A nanobody against the sulfur carrier subunit of molybdopterin synthase

How do you cover a protein surface that is both greasy and charged? Burying nonpolar side chains is favorable, but taking water away from a charged group is costly unless something replaces it. That is the problem posed by our target, the molybdopterin synthase sulfur carrier subunit from Sphingobacteriaceae.

Here is the target: MITLEFFAGLKDYFPAVMSLEEIPNDIGSLRRYLRGQKPLASALLEQCRFAVDDTFIDEDYRPHHGDIVLVIPPSSGG

And here is the starting nanobody: QVQLQESGGGLVQAGGSLRLSCAASGSVRVRRRLGWYRQAPGKQREFVAISILGYVDYAGSVKGRFTISRDNAKNTVYLQMNSLEPEDTAVYYCNVIESSVYYWGQGTQVTVSA

Predicted complex (target, then binder):
């Protein structure tokens, strides 16, 4: 299980905190899963970055059990 | 080992301002993901503000009125609250993430009278 935190405009589509029981293979798979769940957020999700702890992570990062993954849109002003 | 202590709460009339502080000690560094949350009586804890890696975000209800900031030298994060309204009344908590674990402070009470 991993925990996702969503910010800014993403909260129009997702709860602020969400758990996934199945751990996605990588961040790329996670992004595709989220787009499938909320297609209207697809453009915003394509622009998002992901972070674990104090590090932005890339598409190839493989989440681990217990990870808190932050889903960060491109602008705080947006 | 990780300790967070909020301060700066109190009683203020509507339209007033308060500045909350959250001092971190132990191994925690405030340059990490830092958040402010609040909990009004009988409600679930709700998001207020976050700062992570230069990114900031606010809850819609406080955007434009509240400002998060940090002082890394003092290992302290701040929440400047302006134009306070009675619905801002709550216990305010800061939190950090360290090694995929949430750490919470004990909270500071903010009461906004009409």
């Amino acid at each position: 299980m991993i925990t996702l935190e969503f910010f800014a405009g993403l909260k129009d589509y997702f709860p602020a905190v969400m758990s996934l029981e199945e751990i996605p293979n990588d961040i790329g798979s996670l992004r595709r899963y989220l787009r499938g769940q909320k297609p209207l957020a697809s453009a915003l999700l394509e622009q998002c970055r992901f972070a674990v702890d104090d590090t932005f992570i890339d598409e190839d990062y493989r989440p681990h059990h217990g990870d808190i993954v932050l889903v960060i849109p491109p602008s705080s002003g947006g | 080992q990780v300790q967070l202590q909020e301060s700066g709460g109190g009683l203020v009339q509507a339209g007033g301002s308060l500045r909350l502080s959250c001092a971190a000690s132990g191994s925690v560094r405030v340059r990490r993901r830092l958040g402010w949350y609040r909990q009004a009586p009988g409600k679930q804890r709700e998001f207020v503000a976050i700062s992570i890696l230069g990114y900031v975000d606010y809850a819609g209800s406080v955007k434009g009125r509240f400002t998060i900031s940090r002082d890394n030298a003092k290992n302290t994060v701040y929440l400047q609250m302006n134009s306070l309204e009675p619905e801002d009344t709550a216990v305010y908590y800061c939190n950090v993430i360290e090694s995929s674990v949430y750490y919470w402070g004990q909270g500071t009470q903010v009461t906004v009278s009409a």

Nothing here has been tested at the bench; the structures and all effects on binding are computed. Numbering runs sequentially along each chain, with no antibody scheme. Changes are always made in the binder, on the best design so far, which I call the incumbent. At the outset, the model cannot place the nanobody on the target with confidence.

We begin with Tyr102 to Ser, in CDR3. Against the target, this mutant is predicted to perform worse than the incumbent. A large aromatic side chain becomes a small one, but neither design has a reliable pose, so contacts offer no explanation.

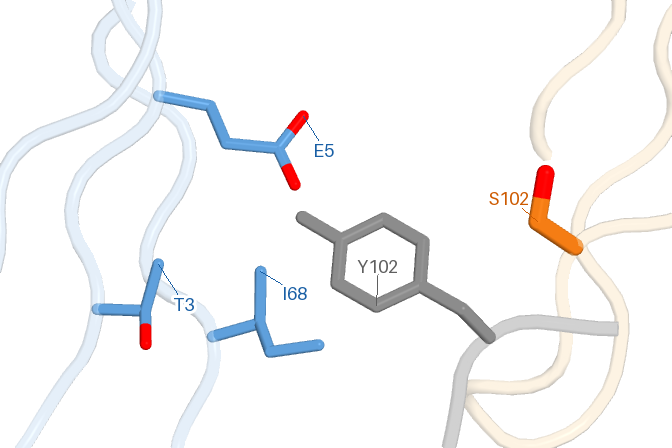
Tyr102 to Ser near target Thr3, Glu5 and Ile68, with the old side chain gray, the new one orange and target residues blue. The close-ups each come from a single predicted structure, whose polar contacts are dashed; some don't hold up in repeat predictions, and the text doesn't count them.

Next come Val56 to Ile, in CDR2, and Tyr102 to Phe. Predicted affinity stands below that of the incumbent. One change adds a carbon and the other removes a hydroxyl, and again we have no dependable interface to read.

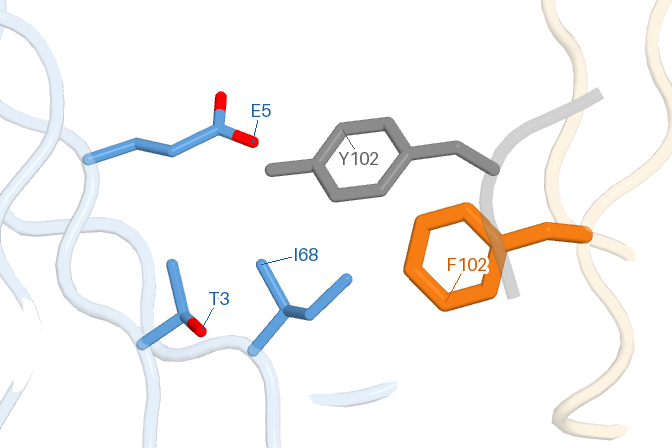
Tyr102 to Phe, with target Thr3, Glu5 and Ile68.

Now take Tyr55 to Phe, in CDR2, with Ile97 to Leu, in CDR3. The model suggests that these render the binder more potent, and we carry both forward. A confident pose appears. Phe55 lies against the target's Phe7, Ile72, Pro73 and Ser75, while Leu97 meets its Ile68 and Leu70. Nonpolar side chains plausibly suit this largely greasy surface, though we cannot divide the credit between them.

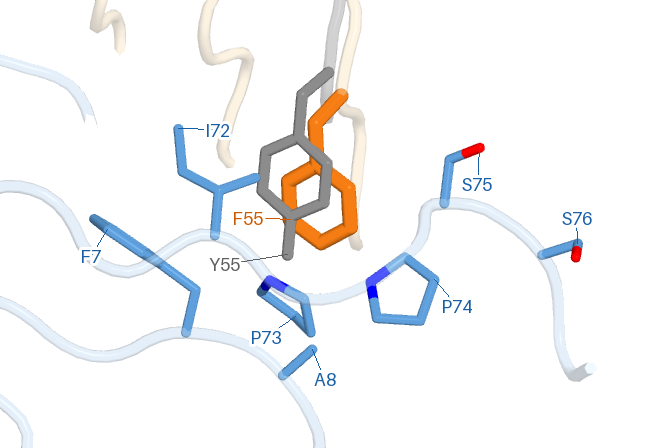
Tyr55 to Phe, with target residues including Phe7, Ile72, Pro73 and Ser75.

Consider Tyr102 to Met. This mutant is predicted to perform far worse than the new incumbent. Tyr102 hydrogen-bonds to the target's Glu5 and rests against its Ile68. With methionine the pose becomes uncertain, presumably because it supplies neither the ring nor the hydroxyl.

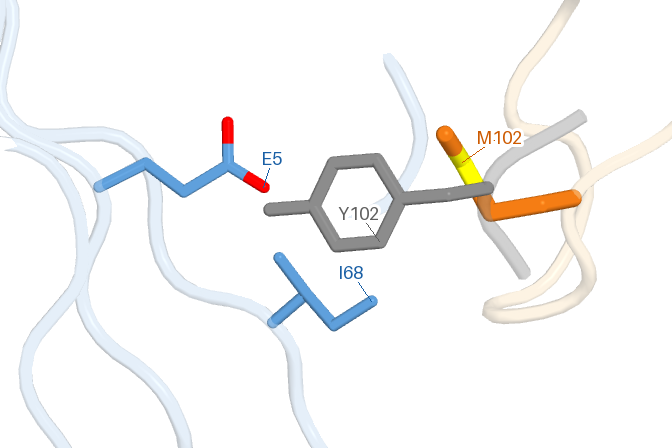
Tyr102 to Met, with target Glu5 and Ile68.

We pair Leu53 to Glu, in CDR2, with Tyr102 to Val. Computed affinity falls far below the incumbent's. Leu53 contacts the target's Asp54 and Phe56, so glutamate could set one negative charge beside another, while valine cannot hydrogen-bond to Glu5. Either might explain why the model no longer settles on a pose.

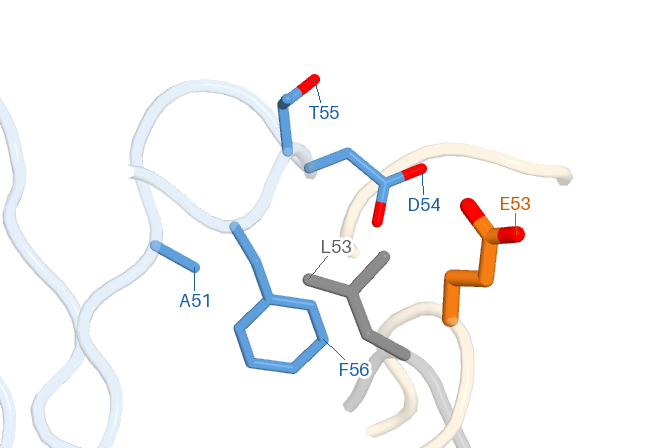
Leu53 to Glu, with target Ala51, Asp54, Thr55 and Phe56.

What about Tyr102 to Phe on its own? It is expected to leave the binder less potent than the incumbent. The ring remains, yet the pose turns unreliable. Since only the hydroxyl is missing, we can infer that its bond to the target's Glu5 matters.

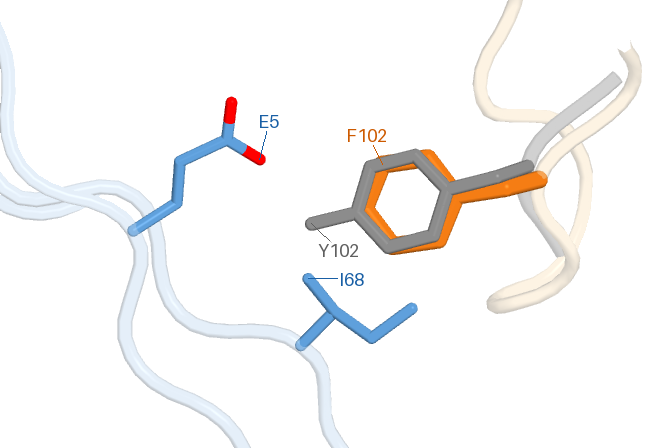
Tyr102 to Phe, with target Glu5 and Ile68.

The next mutant combines Arg33 to Leu, in CDR1, with Ile52 to Val, in CDR2. Its predicted performance is worse than the incumbent's. Arg33 forms a salt bridge with the target's Glu5 and lies along Leu70; Ile52 contacts its Phe7 and Ile72. We remove a charge and trim a hydrophobic side chain together, and confidence in the pose goes with them.

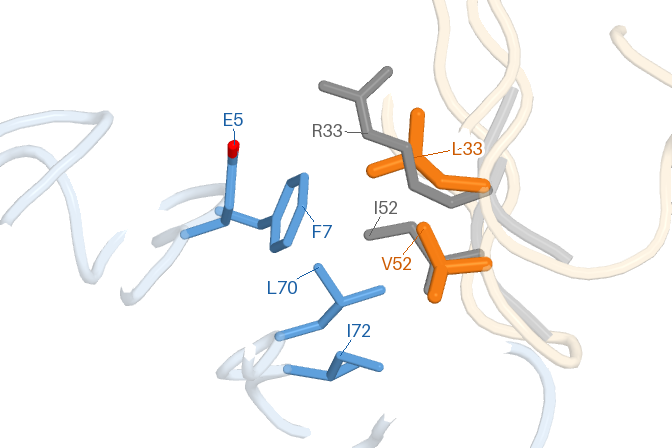
Ile52 to Val and Arg33 to Leu, with target Glu5, Phe7, Leu70 and Ile72.

Then we have Asp57 to Glu, in CDR2, with Tyr102 to Arg. Modelled affinity stands far below that of the incumbent. Asp57 touches the target's Ala8, and glutamate is a conservative replacement. Arginine could in principle pair with Glu5, but no trustworthy pose emerges. I suspect the lost tyrosine, although this pair cannot prove it.

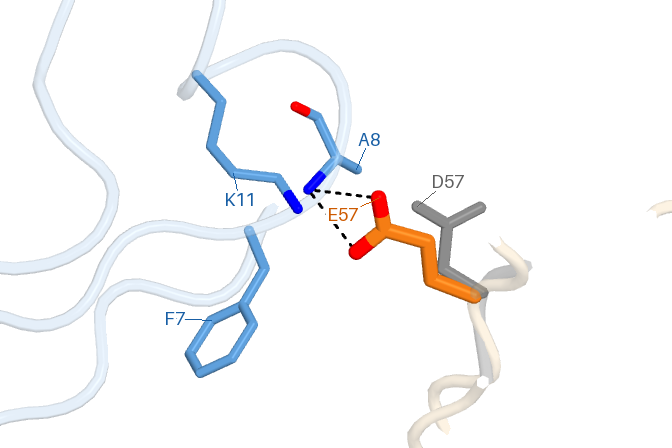
Asp57 to Glu, with target Phe7, Ala8 and Lys11.

Take Arg31 to Glu, in CDR1, with Tyr102 to Phe. These are predicted to make the binder less potent. Arg31 forms a salt bridge with the target's Asp54, which glutamate would be expected to repel, and the pose is again uncertain. But Phe102 is unfavorable by itself, so we cannot assign a cost to the charge reversal.

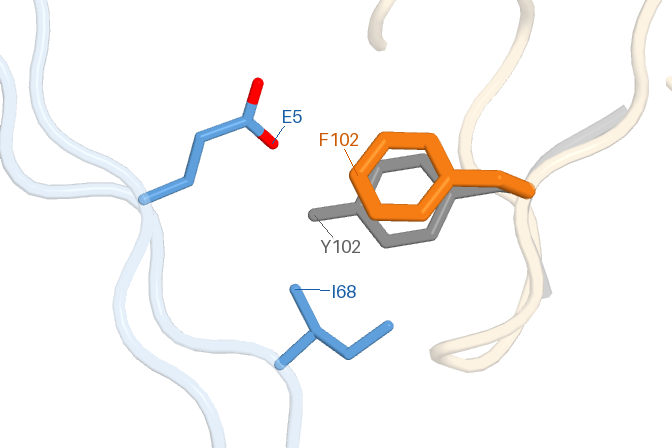
Tyr102 to Phe, with the mutant laid onto the earlier design's pose beside target Glu5 and Ile68.

Now come Leu53 to Thr and Phe55 to Lys. Against the target, the mutant is computed to perform far worse than the incumbent, and it cannot be placed with confidence. Threonine offers less nonpolar surface to the target's Phe56, and lysine would bring a charge toward its Phe7 and Ile72. Both plausibly erode the hydrophobic contact made by CDR2.

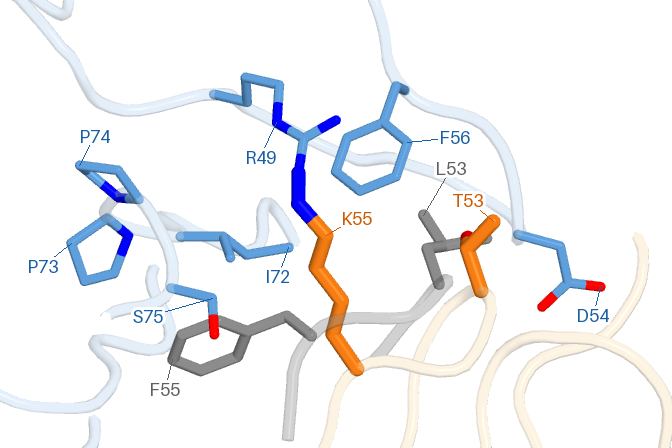
Phe55 to Lys and Leu53 to Thr, with target residues including Asp54, Phe56, Ile72 and Pro73.

In CDR1, we try Arg31 to Asn with Arg32 to Lys. Predicted affinity stands about level with that of the incumbent, which stays. Asn31 gives up the salt bridge and only grazes the target's Asp54. Where Arg32 hydrogen-bonds to the backbone of Asp54, Lys32 pairs with its side chain. One salt bridge may simply be standing in for another.

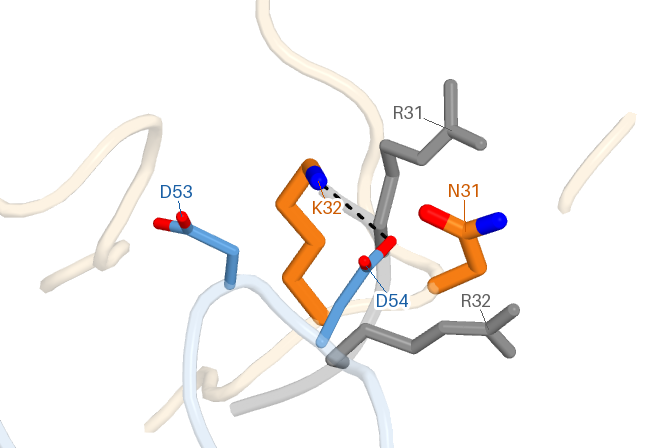
Arg32 to Lys and Arg31 to Asn, with target Asp53 and Asp54.

Next is Arg32 to Gly. The model expects this to render the binder far more potent, and the mutant becomes the incumbent. Glycine loses the arginine's hydrogen bond and merely brushes the target's Asp53 and Asp54. Over in CDR3, however, the backbone of the binder's Ser99 and Ser100 now hydrogen-bonds to Asp53. My reading is that removing the side chain gives the loops room or freedom to settle against the target.

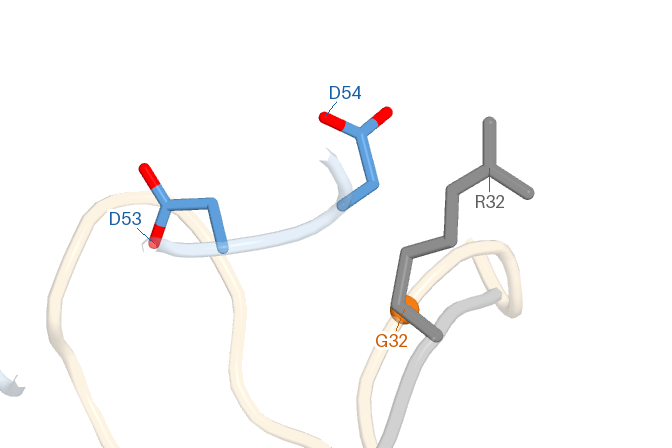
Arg32 to Gly, with target Asp53 and Asp54.

We turn to Ile52 to Met with Phe55 to Leu. This mutant is predicted to perform far worse than the incumbent. Met52 keeps the target's Phe7 and Ile72 and adds Leu70, but Leu55 retains only Phe7, letting go of Ile72 and Pro73. The binder's Leu53 also loses target Thr55, and its Ser99 loses the bond to Asp53. Both replacements are hydrophobic, so shape appears to matter too.

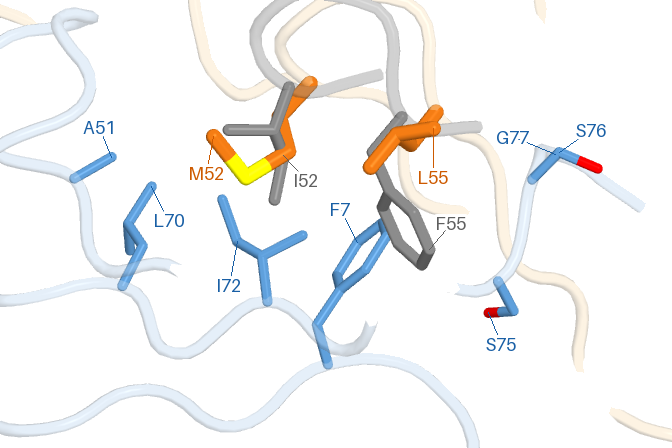
Phe55 to Leu and Ile52 to Met, with target residues including Phe7, Leu70 and Ile72.

Consider Phe55 to Tyr with Ser99 to Tyr. Computed affinity stands below the incumbent's. Tyr55 keeps the target's Ile72 and Pro73 but exchanges Phe7 for Ser75, and Tyr99 lacks the backbone bond to Asp53. The binder's Ile52 gains contact with target Leu70, and its Ser100 bonds to the backbone of target Ile68, but these gains apparently do not compensate.

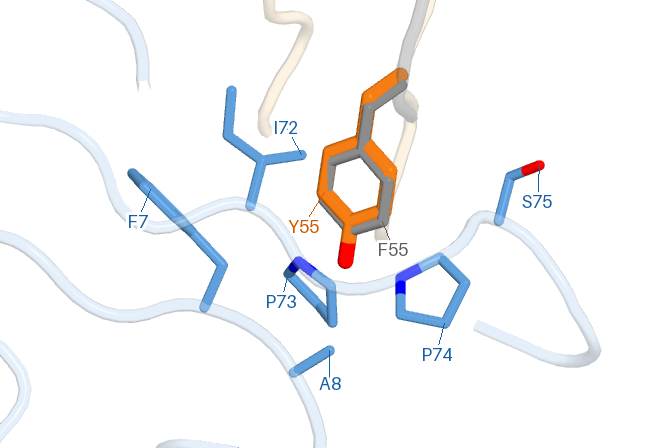
Phe55 to Tyr, with target residues including Phe7, Ile72, Pro73 and Ser75.

Now take Ser99 to Val with Tyr102 to Trp. Together they are predicted to leave the binder far less potent. Tryptophan still lies against the target's Glu5 and Ile68 but makes no hydrogen bond, and the binder's Arg33 sits less closely against Glu5. Val99, meanwhile, loses the backbone bond to Asp53. Both acids are less well partnered, which may explain the drop.

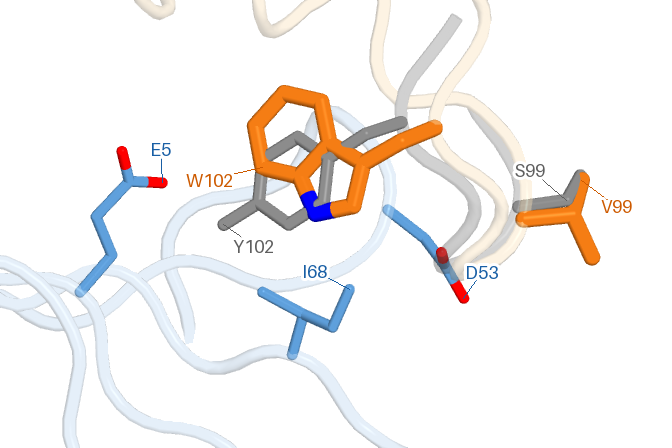
Tyr102 to Trp and Ser99 to Val, with target Glu5, Asp53 and Ile68.

Then come Gly32 to Ala and Tyr102 to Pro. The mutant's modelled performance is far worse than the incumbent's. Ala32 meets the target's Asp54, while Pro102 makes no lasting contact. The binder's Phe55 picks up target Ser75 and its Ser100 picks up Ile68, but Arg33 loosens against Glu5 and Ser99 loses its bond to Asp53. With the tyrosine gone, we cannot tell what the added methyl costs.

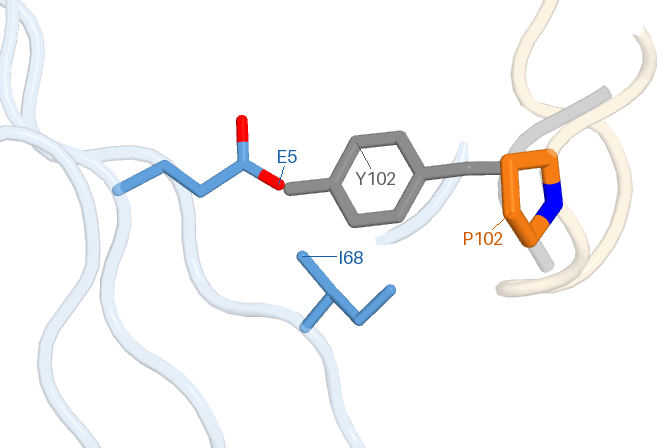
Tyr102 to Pro, with target Glu5 and Ile68.

We pair Val56 to Leu with Asp57 to Glu. Predicted affinity is roughly level with the incumbent's, and neither change is kept. Position 56 stays clear of the target. The longer Glu57 adds a hydrogen bond to the backbone of target Ala8 and a salt bridge with Lys11, while the binder's Tyr102 rests less closely against Glu5. Perhaps the new polar contacts only just repay the water they displace.

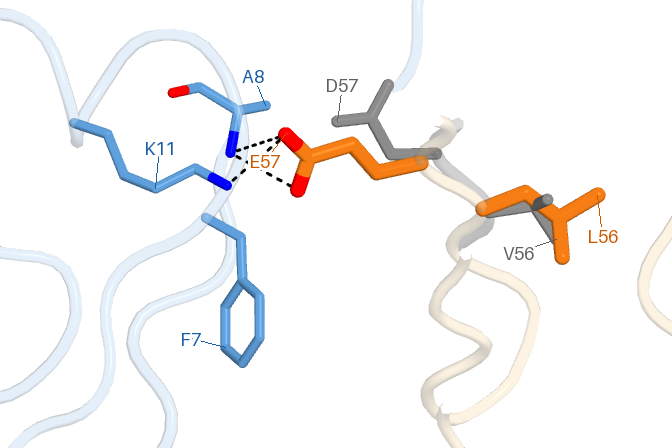
Asp57 to Glu, with target Phe7, Ala8 and Lys11.

Take Leu34 to Val, in CDR1, with Glu98 to Tyr, in CDR3. These are expected to make the binder more potent, and both are kept. Position 34 has no steady contact before or after, and position 98 only skims the target's Asp53, so the contacts do not explain the gain. Removing a negative charge near that aspartate might help, but this is conjecture.

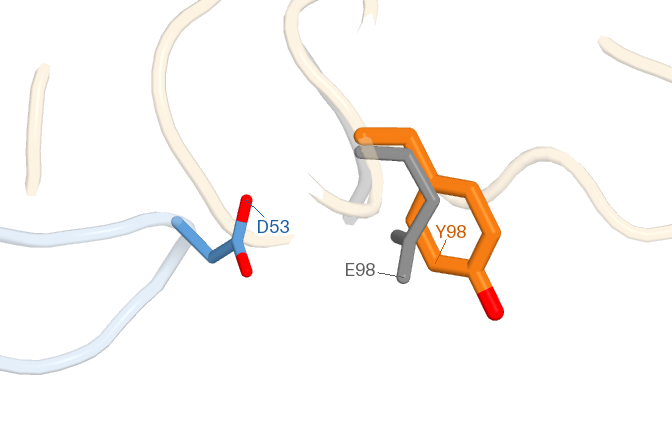
Glu98 to Tyr, with target Asp53.

That mutant is the best design overall. It carries Gly32, Val34, Phe55, Leu97 and Tyr98, has a confidently modelled interface, and is predicted to bind far better than our starting point.

Here is its sequence: QVQLQESGGGLVQAGGSLRLSCAASGSVRVRGRVGWYRQAPGKQREFVAISILGFVDYAGSVKGRFTISRDNAKNTVYLQMNSLEPEDTAVYYCNVLYSSVYYWGQGTQVTVSA

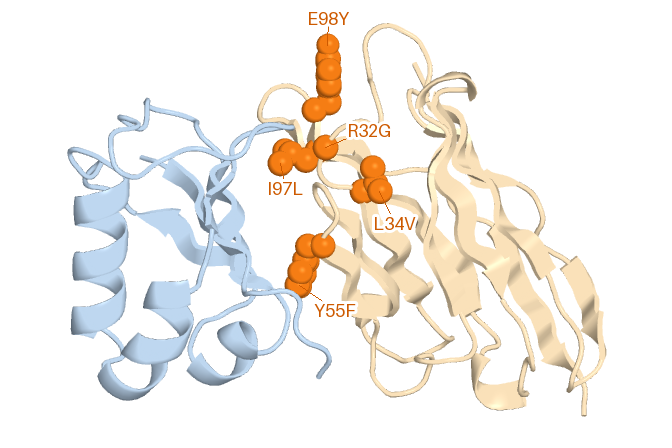
The whole final complex, with the target pale blue, the binder pale orange and side chains that differ from the start as orange spheres.

So what does this target want? The predictions favor well-fitted nonpolar side chains over its strands: binder Ile50, Ile52 and Phe55 around target Phe7 and Ile72, Leu97 against target Ile68 and Leu70, and Leu53 beside target Phe56. They also favor partners for its acids. Target Glu5 takes the binder's Arg33 and the hydroxyl of Tyr102, target Asp54 takes a nearby positive charge such as Arg31, and target Asp53 takes the backbone of Ser99 and Ser100, apparently helped by glycine at binder position 32.

The modelled results argue against replacing Tyr102 or keeping arginine at 32. More tentatively, since those changes come in pairs, they discourage polar or charged residues at binder positions 53 and 55, bulkier ones at 99, and acids facing the target's aspartates.